# Designing a nanobody against a bdelloid PPC domain protein

The target is a PPC domain-containing protein from Bdelloidea, and the sequence used may be just one of its domains. The site spans a strand, the loop that follows it and a nearby helix.

Target sequence: MPLVMNTVSNMFSRKNKTKTSKRAPRQAPASTSLRCYPLRLGPGVELISTIHELMEDIGVQSLFILSCIGTLSQCTLNSRQLNKKEYDIISLSGTFDSESHNLMGSFADPQTGALIGGRVHSLTIHSTCELMLAEPLDCIFSRAFDARTGENELVVRRKLLTDP

Starting nanobody: QVQLQESGGGLVQAGGSLRLSCAASGNFSIILFMGWYRQAPGKERELVAGIRYSGKTKYADSVKGRFTISRDNAKNTVYLQMNSLKPEDTAVYYCAVQTLDFITGDLDYGYWGQGTQVTVSS

Predicted structure:
């Protein structure tokens, strides 16, 4: 339901408690529309490099993973390796910008029920992966050093008319 | 289903030139990657040159400066201009493509051509 000023009840509405603050209502929180790319990735595809290449090919500078399910044959988590068998992709979330990515995931060994998760550096598809990617149409993702965390962190800015 | 039609191979003297071409047709919306691989007898298949839809290129170190890859997106055709050919360039050259279909979301991993022989005599 959109926030609409109601002329019938402006005097009795949930008005501001201070009359001296006659400035316009604060703008709604920044938002963006999404364009979604449903993809199916087949055997042997390395997911992260493929997404970066797709972004370059179709001119998209910012994506995040809306959903991801499938199976993998190899995955690098921090310094840990998942290989020697196939794993189920239970979750995979994160962002891509033109230069970097930040992904976290959880993966299951279907034979033992063990669940292993962490920050993902590479992921090779075993049989198939159903992947929904989302492009924020009004924003650009990037990374910048943040002294509070000591790492390069996500920066989200609104697109300018001169942006591609 | 993607079909690749390769042409331009043959016999050439060392120092000579050849131009390979490969035209792709079939069920796809765009071709993301087009490239050439080669396999000499007793060797593994190796990437020679590739070009992405964006125009970004990649070359094997052994061919940099001598080979030039290009593509015509309107014709779905990739070209490999091979100059200053050496006997060690002798191999079967295979065209490969990676396609994307916007309607189904399928990102196919490249269909291989049957290959075209390039022979460089000393």
């Amino acid at each position: 339901m959109p926030l609409v000023m109601n002329t019938v009840s402006n005097m009795f509405s949930r008005k501001n408690k201070t009359k001296t603050s006659k400035r316009a209502p604060r703008q709604a929180p920044a938002s963006t529309s999404l364009r979604c790319y449903p993809l199916r990735l087949g055997p042997g595809v390395e997911l992260i490099s493929t997404i970066h290449e797709l972004m370059e090919d179709i001119g998209v500078q910012s994506l995040f993973i809306l959903s991801c399910i499938g199976t993998l044959s190899q995955c690098t988590l921090n310094s840990r390796q998942l290989n020697k068998k196939e794993y189920d992709i239970i979750s995979l979330s994160g962002t891509f910008d033109s230069e970097s990515h930040n992904l976290m995931g959880s993966f299951a060994d279907p034979q033992t029920g063990a669940l292993i998760g962490g920050r993902v550096h590479s992921l090779t598809i075993h049989s198939t992966c159903e992947l929904m990617l989302a492009e924020p149409l009004d924003c650009i993702f990037s990374r910048a050093f943040d002294a509070r965390t000591g790492e390069n962190e996500l920066v989200v800015r609104r697109k300018l008319l001169t942006d591609p | 289903q993607v079909q690749l039609q390769e042409s331009g191979g043959g016999l050439v003297q060392a120092g000579g030139s050849l131009r390979l071409s490969c035209a792709a047709s079939g069920n796809f919306s765009i071709i993301l990657f087009m490239g050439w691989y080669r396999q000499a007898p007793g060797k593994e298949r190796e990437l020679v040159a590739g070009i992405r839809y964006s125009g970004k290129t990649k070359y094997a170190d052994s061919v940099k400066g001598r080979f030039t890859i290009s593509r015509d997106n309107a014709k779905n055709t990739v070209y490999l201009q091979m100059n200053s050919l050496k006997p060690e360039d002798t191999a079967v050259y295979y065209c490969a493509v990676q396609t994307l279909d916007f309607i189904t979301g399928d990102l196919d991993y490249g269909y291989w051509g049957q290959g075209t022989q390039v022979t460089v005599s000393s």

All structures and binding effects described here are computed, and none has been measured. Residues are numbered sequentially along each chain, without an antibody numbering scheme. Each design makes substitutions in the template, the best binder so far, and is compared with it.

At the start, the nanobody's CDR3 lies along target Arg40 and Leu41 and reaches Val45 in the loop. CDR1 and CDR2 face the helix, which presents Leu54 and the acidic Glu53, Glu56 and Asp57.

## CDR3 along the strand and loop

Design 1 substitutes Tyr109Glu in CDR3, and predicted affinity rises sharply. The tyrosine rests against target Val45, whereas the glutamate only grazes Pro43, and the pose shifts. Binder Gly105 loses its backbone hydrogen bond to target Arg40, Asp106 loses its salt bridge to that arginine, and binder Asp101 takes up a backbone bond to it. Binder Leu100 also meets target Leu54. Since the glutamate touches so little, the gain probably comes from reseating CDR3. This design becomes the template.

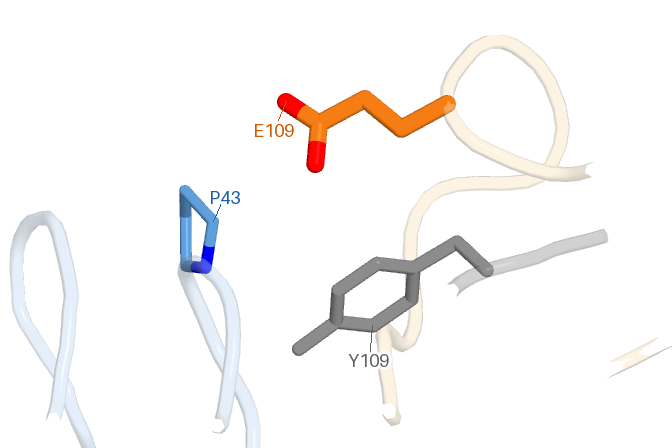
Tyr109Glu near target Pro43, with the old binder laid onto the new pose, the old side chain gray, the new one orange and the target blue. The close-ups each come from a single predicted structure, whose polar contacts are dashed; the text follows the consensus of the predictions, so the two can differ.

Design 2 places Gly105Leu in CDR3, with a roughly neutral influence on predicted binding. The glycine skims target Pro43 and Val45, while the leucine settles against Gly44 and Val45. The added contact may simply offset the loss of glycine's flexibility. The template keeps Gly105.

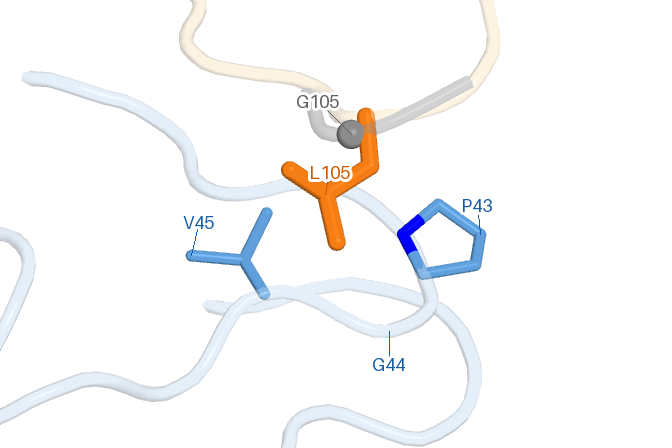
Gly105Leu with target Pro43, Gly44 and Val45.

Design 3 combines Phe33Tyr in CDR1 with Phe102Tyr in CDR3, and modelling places it above the template. Neither ring at position 33 makes steady contact with the target, and both rings at 102 lie against target Arg40 and Gly42. The contacts do not explain the gain, and neither hydroxyl can be credited alone. Both substitutions are carried forward.

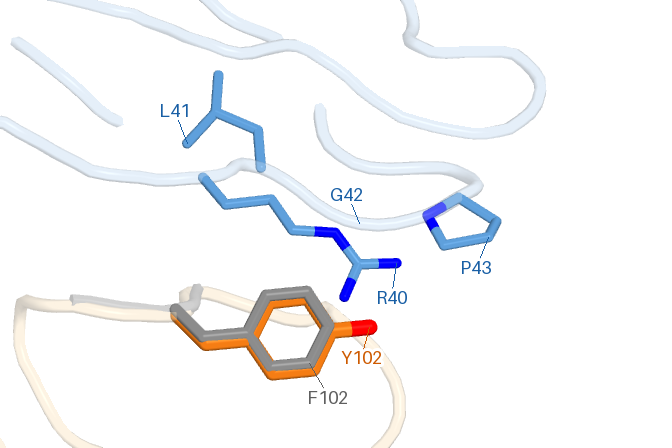
Phe102Tyr with target Arg40, Leu41, Gly42 and Pro43.

Design 4, Ile103Tyr in CDR3, is predicted to hurt binding badly. The isoleucine nestles against target Leu39, Leu41 and Thr50 while its backbone hydrogen-bonds to Arg40 and Gly42. Tyrosine keeps those bonds but loses Leu39, and binder Asp101 loses its backbone bond to Arg40. A long, flat ring probably fits this patch less well than a compact, branched side chain. Ile103 stays.

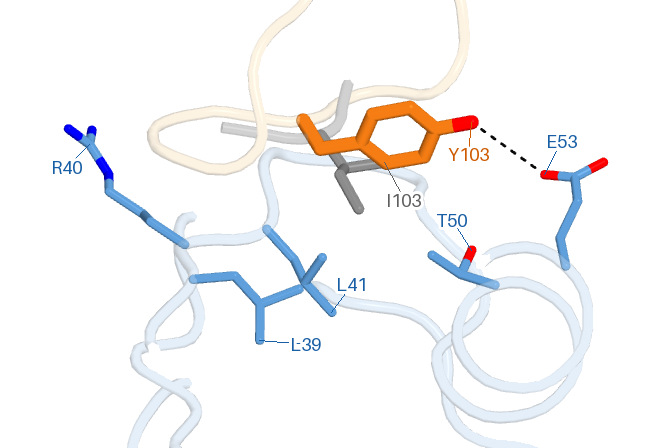
Ile103Tyr with target Leu39, Arg40, Leu41, Thr50 and Glu53.

## CDR1 and CDR2 at the helix

Design 5 pairs Leu32Tyr in CDR1 with Thr104His in CDR3, and computed affinity falls steeply. The tyrosine retains the leucine's contact with target Leu54 and adds contact and a hydrogen bond with Asp57. Position 104 only brushes target Val45 in either form. Elsewhere, binder Tyr53 leaves target Ile58 and binder Leu100 leaves Leu54. Those hydrophobic losses may outweigh the new bond, but the pair cannot be separated here. Neither is kept.

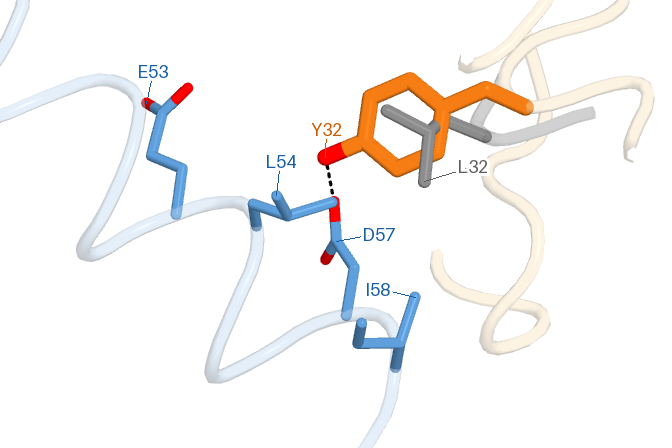
Leu32Tyr with target Glu53, Leu54, Asp57 and Ile58.

Design 6 makes Leu32Phe alone, which strongly disfavors binding in the model. The ring extends the contact from target Leu54 to Glu53 and Asp57, and CDR2 gains interactions with Glu56 and Asp57. However, binder Tyr53 again loses target Ile58. Both aromatic variants share that loss, suggesting that a ring at 32 disturbs how the neighboring loop sits, despite its extra contacts. Leu32 stays.

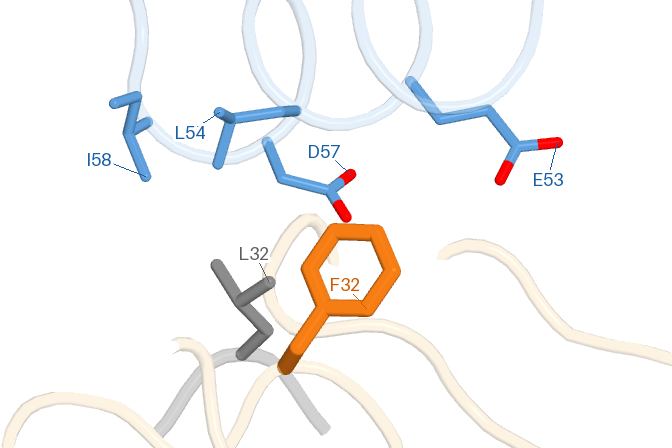
Leu32Phe with target Glu53, Leu54, Asp57 and Ile58.

Design 7, Ser54Lys in CDR2, is computed to fall below the template. The serine touches target Asp57 and shares a backbone hydrogen bond with it. Lysine touches Asp57 and Ile58 but loses the bond. Binder Arg52 also loses its packing against Asp57, and binder Lys56 its salt bridge to Glu56. Positive charge might seem suited to an acidic helix, but here the long side chain appears to unsettle existing pairings. Ser54 stays.

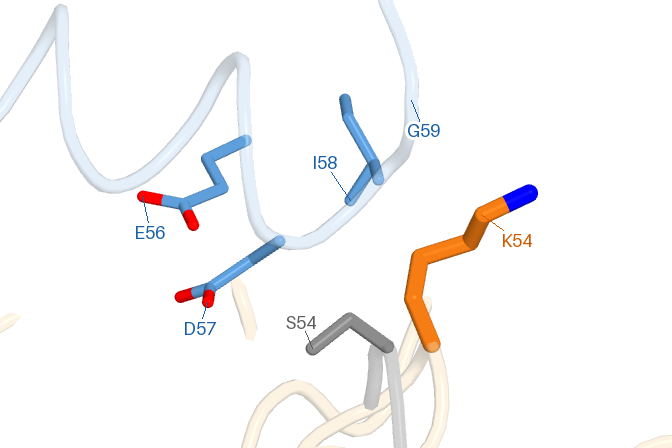
Ser54Lys with target Glu56, Asp57, Ile58 and Gly59.

## Both sides of the site

Design 8, with Lys56Thr in CDR2 and Tyr102Leu in CDR3, is expected to hurt binding. Threonine trades the salt bridge to target Glu56 for a hydrogen bond and close contact. Leucine has no steady partner where the tyrosine lay against target Arg40 and Gly42, and the binder adopts a different pose. Either loss could be responsible, and neither substitution is kept.

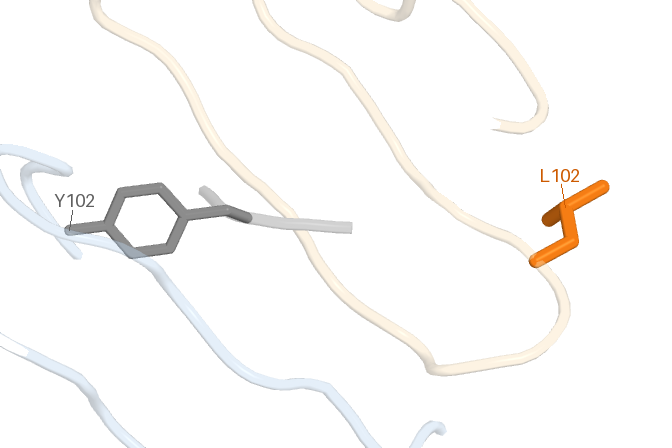
Tyr102Leu, with the old binder laid onto the new pose and no target residue close enough to draw.

Design 9 joins Arg52Phe in CDR2 with Ile103Leu in CDR3, and predicted affinity drops heavily. In the template, Arg52 forms a salt bridge to target Asp57 and Ile103 sits against Leu39, Leu41 and Thr50. The variant cannot be placed reliably, so its contacts are unknown. Removing the charge and moving the side-chain branch are both plausible causes. The template stands.

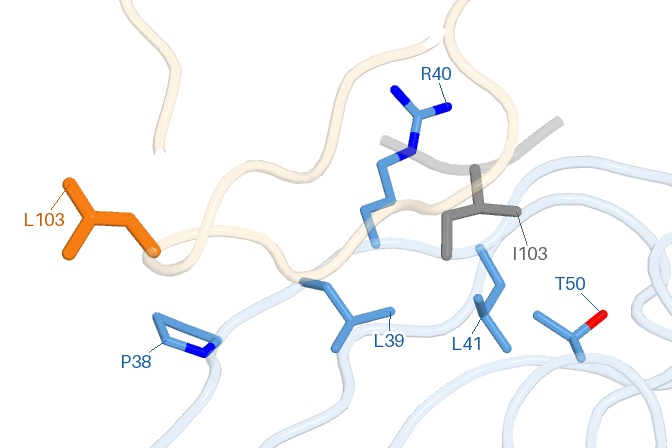
Ile103Leu laid onto the template's pose, with target Pro38, Leu39, Arg40, Leu41 and Thr50.

Design 10 introduces Tyr53Arg in CDR2, which favors binding in the model. The tyrosine leans on target Ile58, whereas the arginine lies against Asp57. Binder Ile30 takes over the Ile58 contact, Leu32 reaches Asp57, and Ser54 shifts its packing from Asp57 to Glu56. No salt bridge appears for the new arginine, so the benefit may come from general charge complementarity with Ile58 still covered. This design becomes the template.

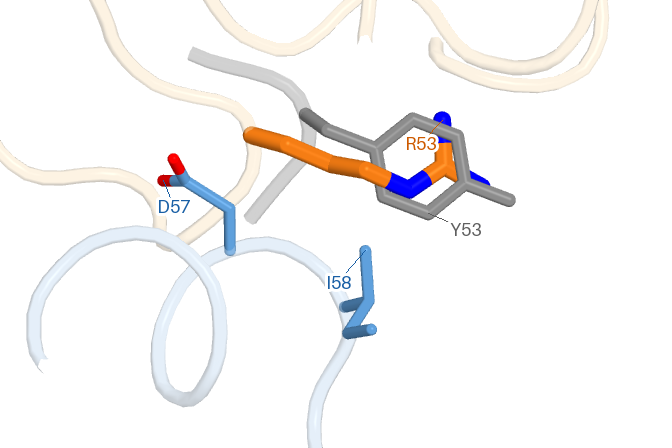
Tyr53Arg with target Asp57 and Ile58.

Design 11, Gly110Leu in CDR3, is modelled far below the template. The glycine has no steady target contact, and the variant yields no trustworthy pose, so contacts offer no explanation. Glycine may permit a loop shape that leucine cannot support. Gly110 stays.

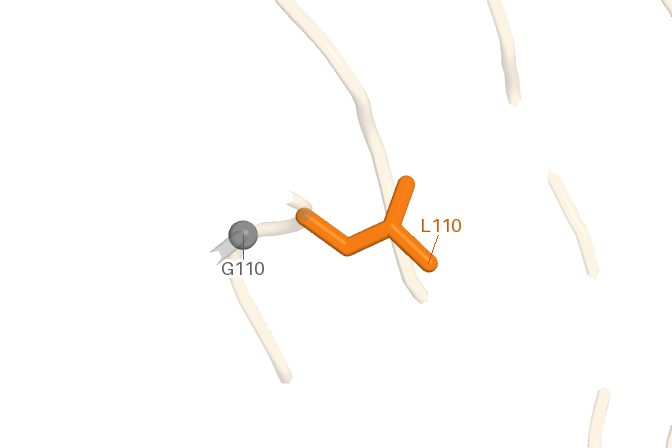
Gly110Leu laid onto the template's pose, with no target residue close enough to draw.

Design 12, Arg52Lys in CDR2, is predicted to hurt binding severely. Arginine lies against target Glu53 and Asp57 and forms salt bridges to both, while lysine bridges only to Glu53. Binder Leu32 and Ser54 also lose their hold on Asp57, although Leu100 gains target Leu39. Charge alone seems insufficient, probably because the broad guanidinium group is what spans the two carboxylates. Arg52 stays.

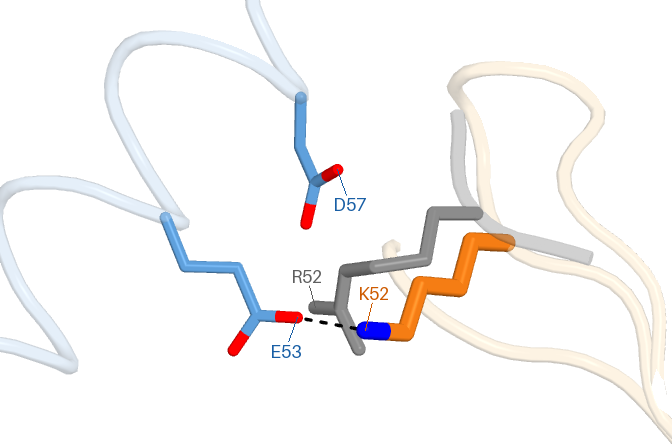
Arg52Lys with target Glu53 and Asp57.

Design 13 substitutes Tyr102His in CDR3, and computed affinity decreases. Histidine still touches target Arg40 and adds a hydrogen bond to it, but no longer covers Gly42. The wider reach of a six-membered ring appears to be worth more than that bond. Tyr102 stays.

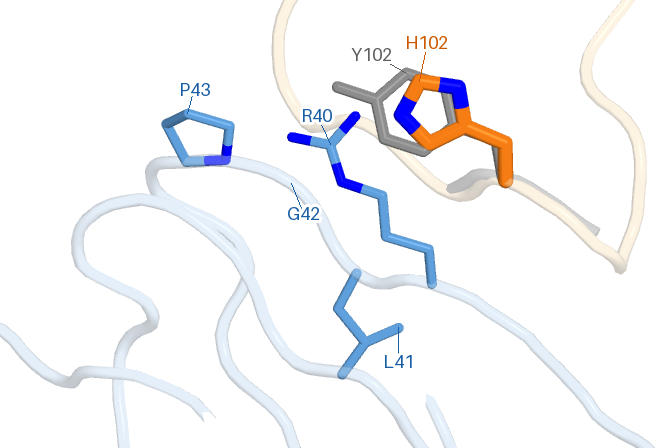
Tyr102His with target Arg40, Leu41, Gly42 and Pro43.

Design 14 combines the CDR2 reversion Arg53Tyr with Ile103Gln in CDR3, and strongly disfavors predicted binding. The template sets Arg53 against target Asp57 and Ile103 against Leu39, Leu41 and Thr50, but the variant has no dependable pose. It differs from design 3, which does dock, only at 103. That points to the polar glutamine as a poor match for this largely hydrophobic patch. Neither substitution is kept.

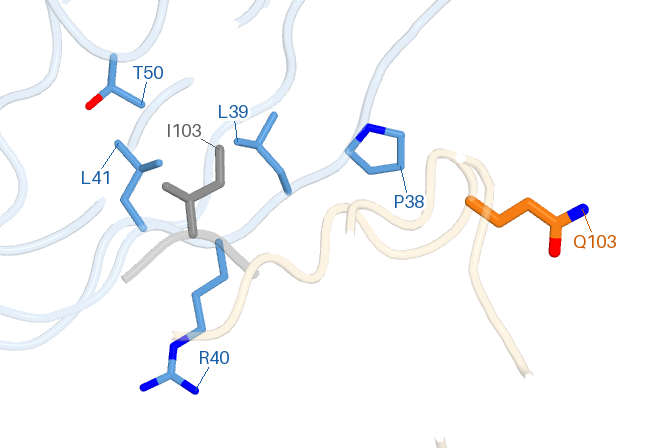
Ile103Gln laid onto the template's pose, with target Pro38, Leu39, Arg40, Leu41 and Thr50.

Design 15 makes Arg52Leu in CDR2, and computation puts it far beneath the template. Both salt bridges, to target Glu53 and Asp57, disappear, and the pose shifts so that the leucine meets target Val8 and Phe12. Binder Arg53 and Ser54 form new hydrogen bonds to Asp57, but Ile30 loses Ile58 and Leu32 loses Asp57. Together with the lysine variant, this suggests that the arginine holds the binder in register on the helix. Arg52 stays.

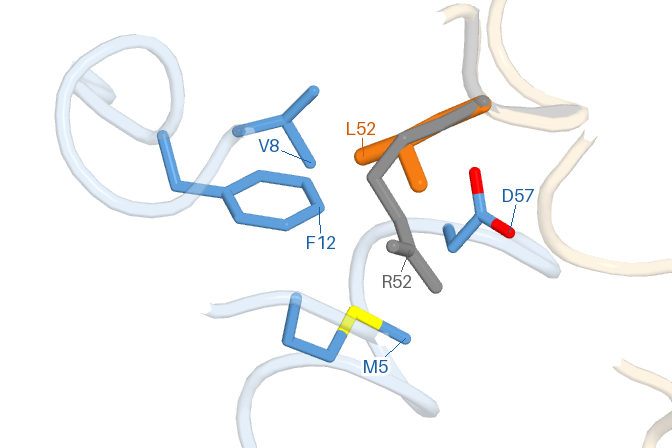
Arg52Leu with target Met5, Val8, Phe12 and Asp57, the old binder laid onto the new pose.

## CDR3 beside target Tyr37 and Arg40

Design 16, Leu100Ala in CDR3, is expected to hurt binding considerably. Leucine rests on target Tyr37, while alanine makes only faint contact with Leu39. Binder Ile30 also loses target Ile58. The larger hydrophobic side chain probably fills space that helps seat both loops. Leu100 stays.

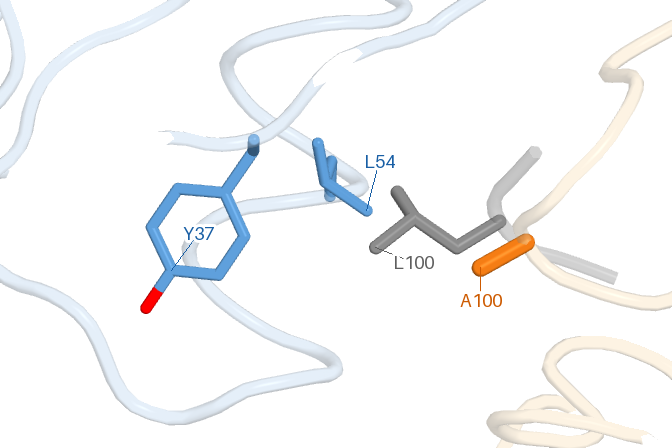
Leu100Ala with target Tyr37 and Leu54.

Design 17 substitutes Tyr102Glu in CDR3, and predicted affinity is greatly reduced. Glutamate could in principle pair with target Arg40, but it makes no steady contact and gives up the ring's coverage of Arg40 and Gly42. Binder Asp101 loses its backbone bond to Arg40, while Leu100 and Ile30 lose target Tyr37 and Ile58. As with leucine and histidine, the result suggests that this surface prefers a broad ring. Tyr102 stays.

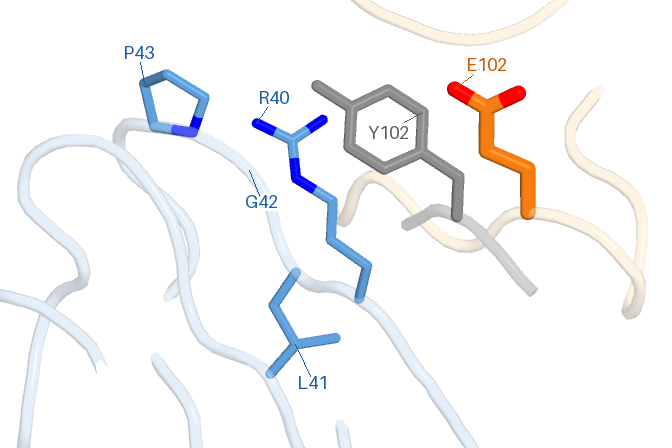
Tyr102Glu with target Arg40, Leu41, Gly42 and Pro43.

## The resulting complex

The best overall is design 10, which carries Phe33Tyr, Tyr53Arg, Phe102Tyr and Tyr109Glu. It is predicted to bind far better than the starting nanobody, and its interface is modelled with confidence.

Final nanobody: QVQLQESGGGLVQAGGSLRLSCAASGNFSIILYMGWYRQAPGKERELVAGIRRSGKTKYADSVKGRFTISRDNAKNTVYLQMNSLKPEDTAVYYCAVQTLDYITGDLDEGYWGQGTQVTVSS

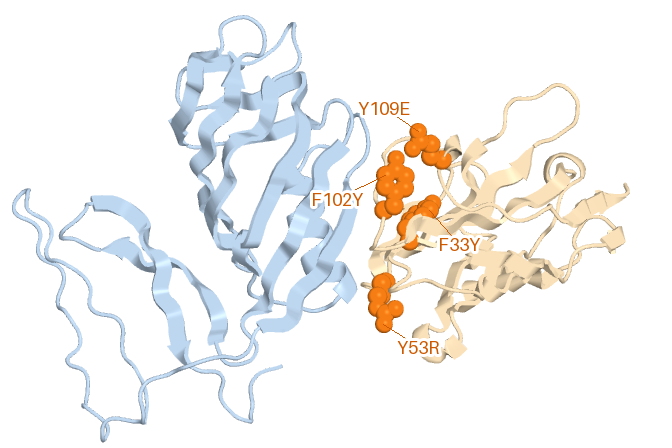
The whole final complex, with the target pale blue, the binder pale orange and the side chains that differ from the start as orange spheres.

## What the target wants from a binder

Along the strand and loop, the predictions favor backbone pairing supported by well-fitted side chains. Binder Asp101 and Ile103 hydrogen-bond to the backbone of target Arg40, and Ile103 also to Gly42. Binder position 100 calls for hydrophobic bulk against target Tyr37, and 102 for a tyrosine-sized ring over Arg40 and Gly42. Position 103 suits isoleucine against target Leu39, Leu41 and Thr50. Glutamate is preferred to tyrosine at 109, apparently through its effect on the pose.

At the helix, the predictions favor precisely placed positive charge. Binder Arg52 bridges target Glu53 and Asp57, Arg53 lies beside Asp57, and Lys56 pairs with Glu56. A small residue at 54 preserves the backbone bond to target Asp57, while binder Ile30 covers Ile58.

The predictions argue against rings at binder positions 32 and 103, glutamine at 103, lysine at 54, histidine or glutamate at 102, and trimming Leu100. They also argue against replacing Arg52, even with lysine, or Gly110, despite its lack of steady contact. An extra hydrogen bond or a wider contact is not enough when it displaces interactions already in place.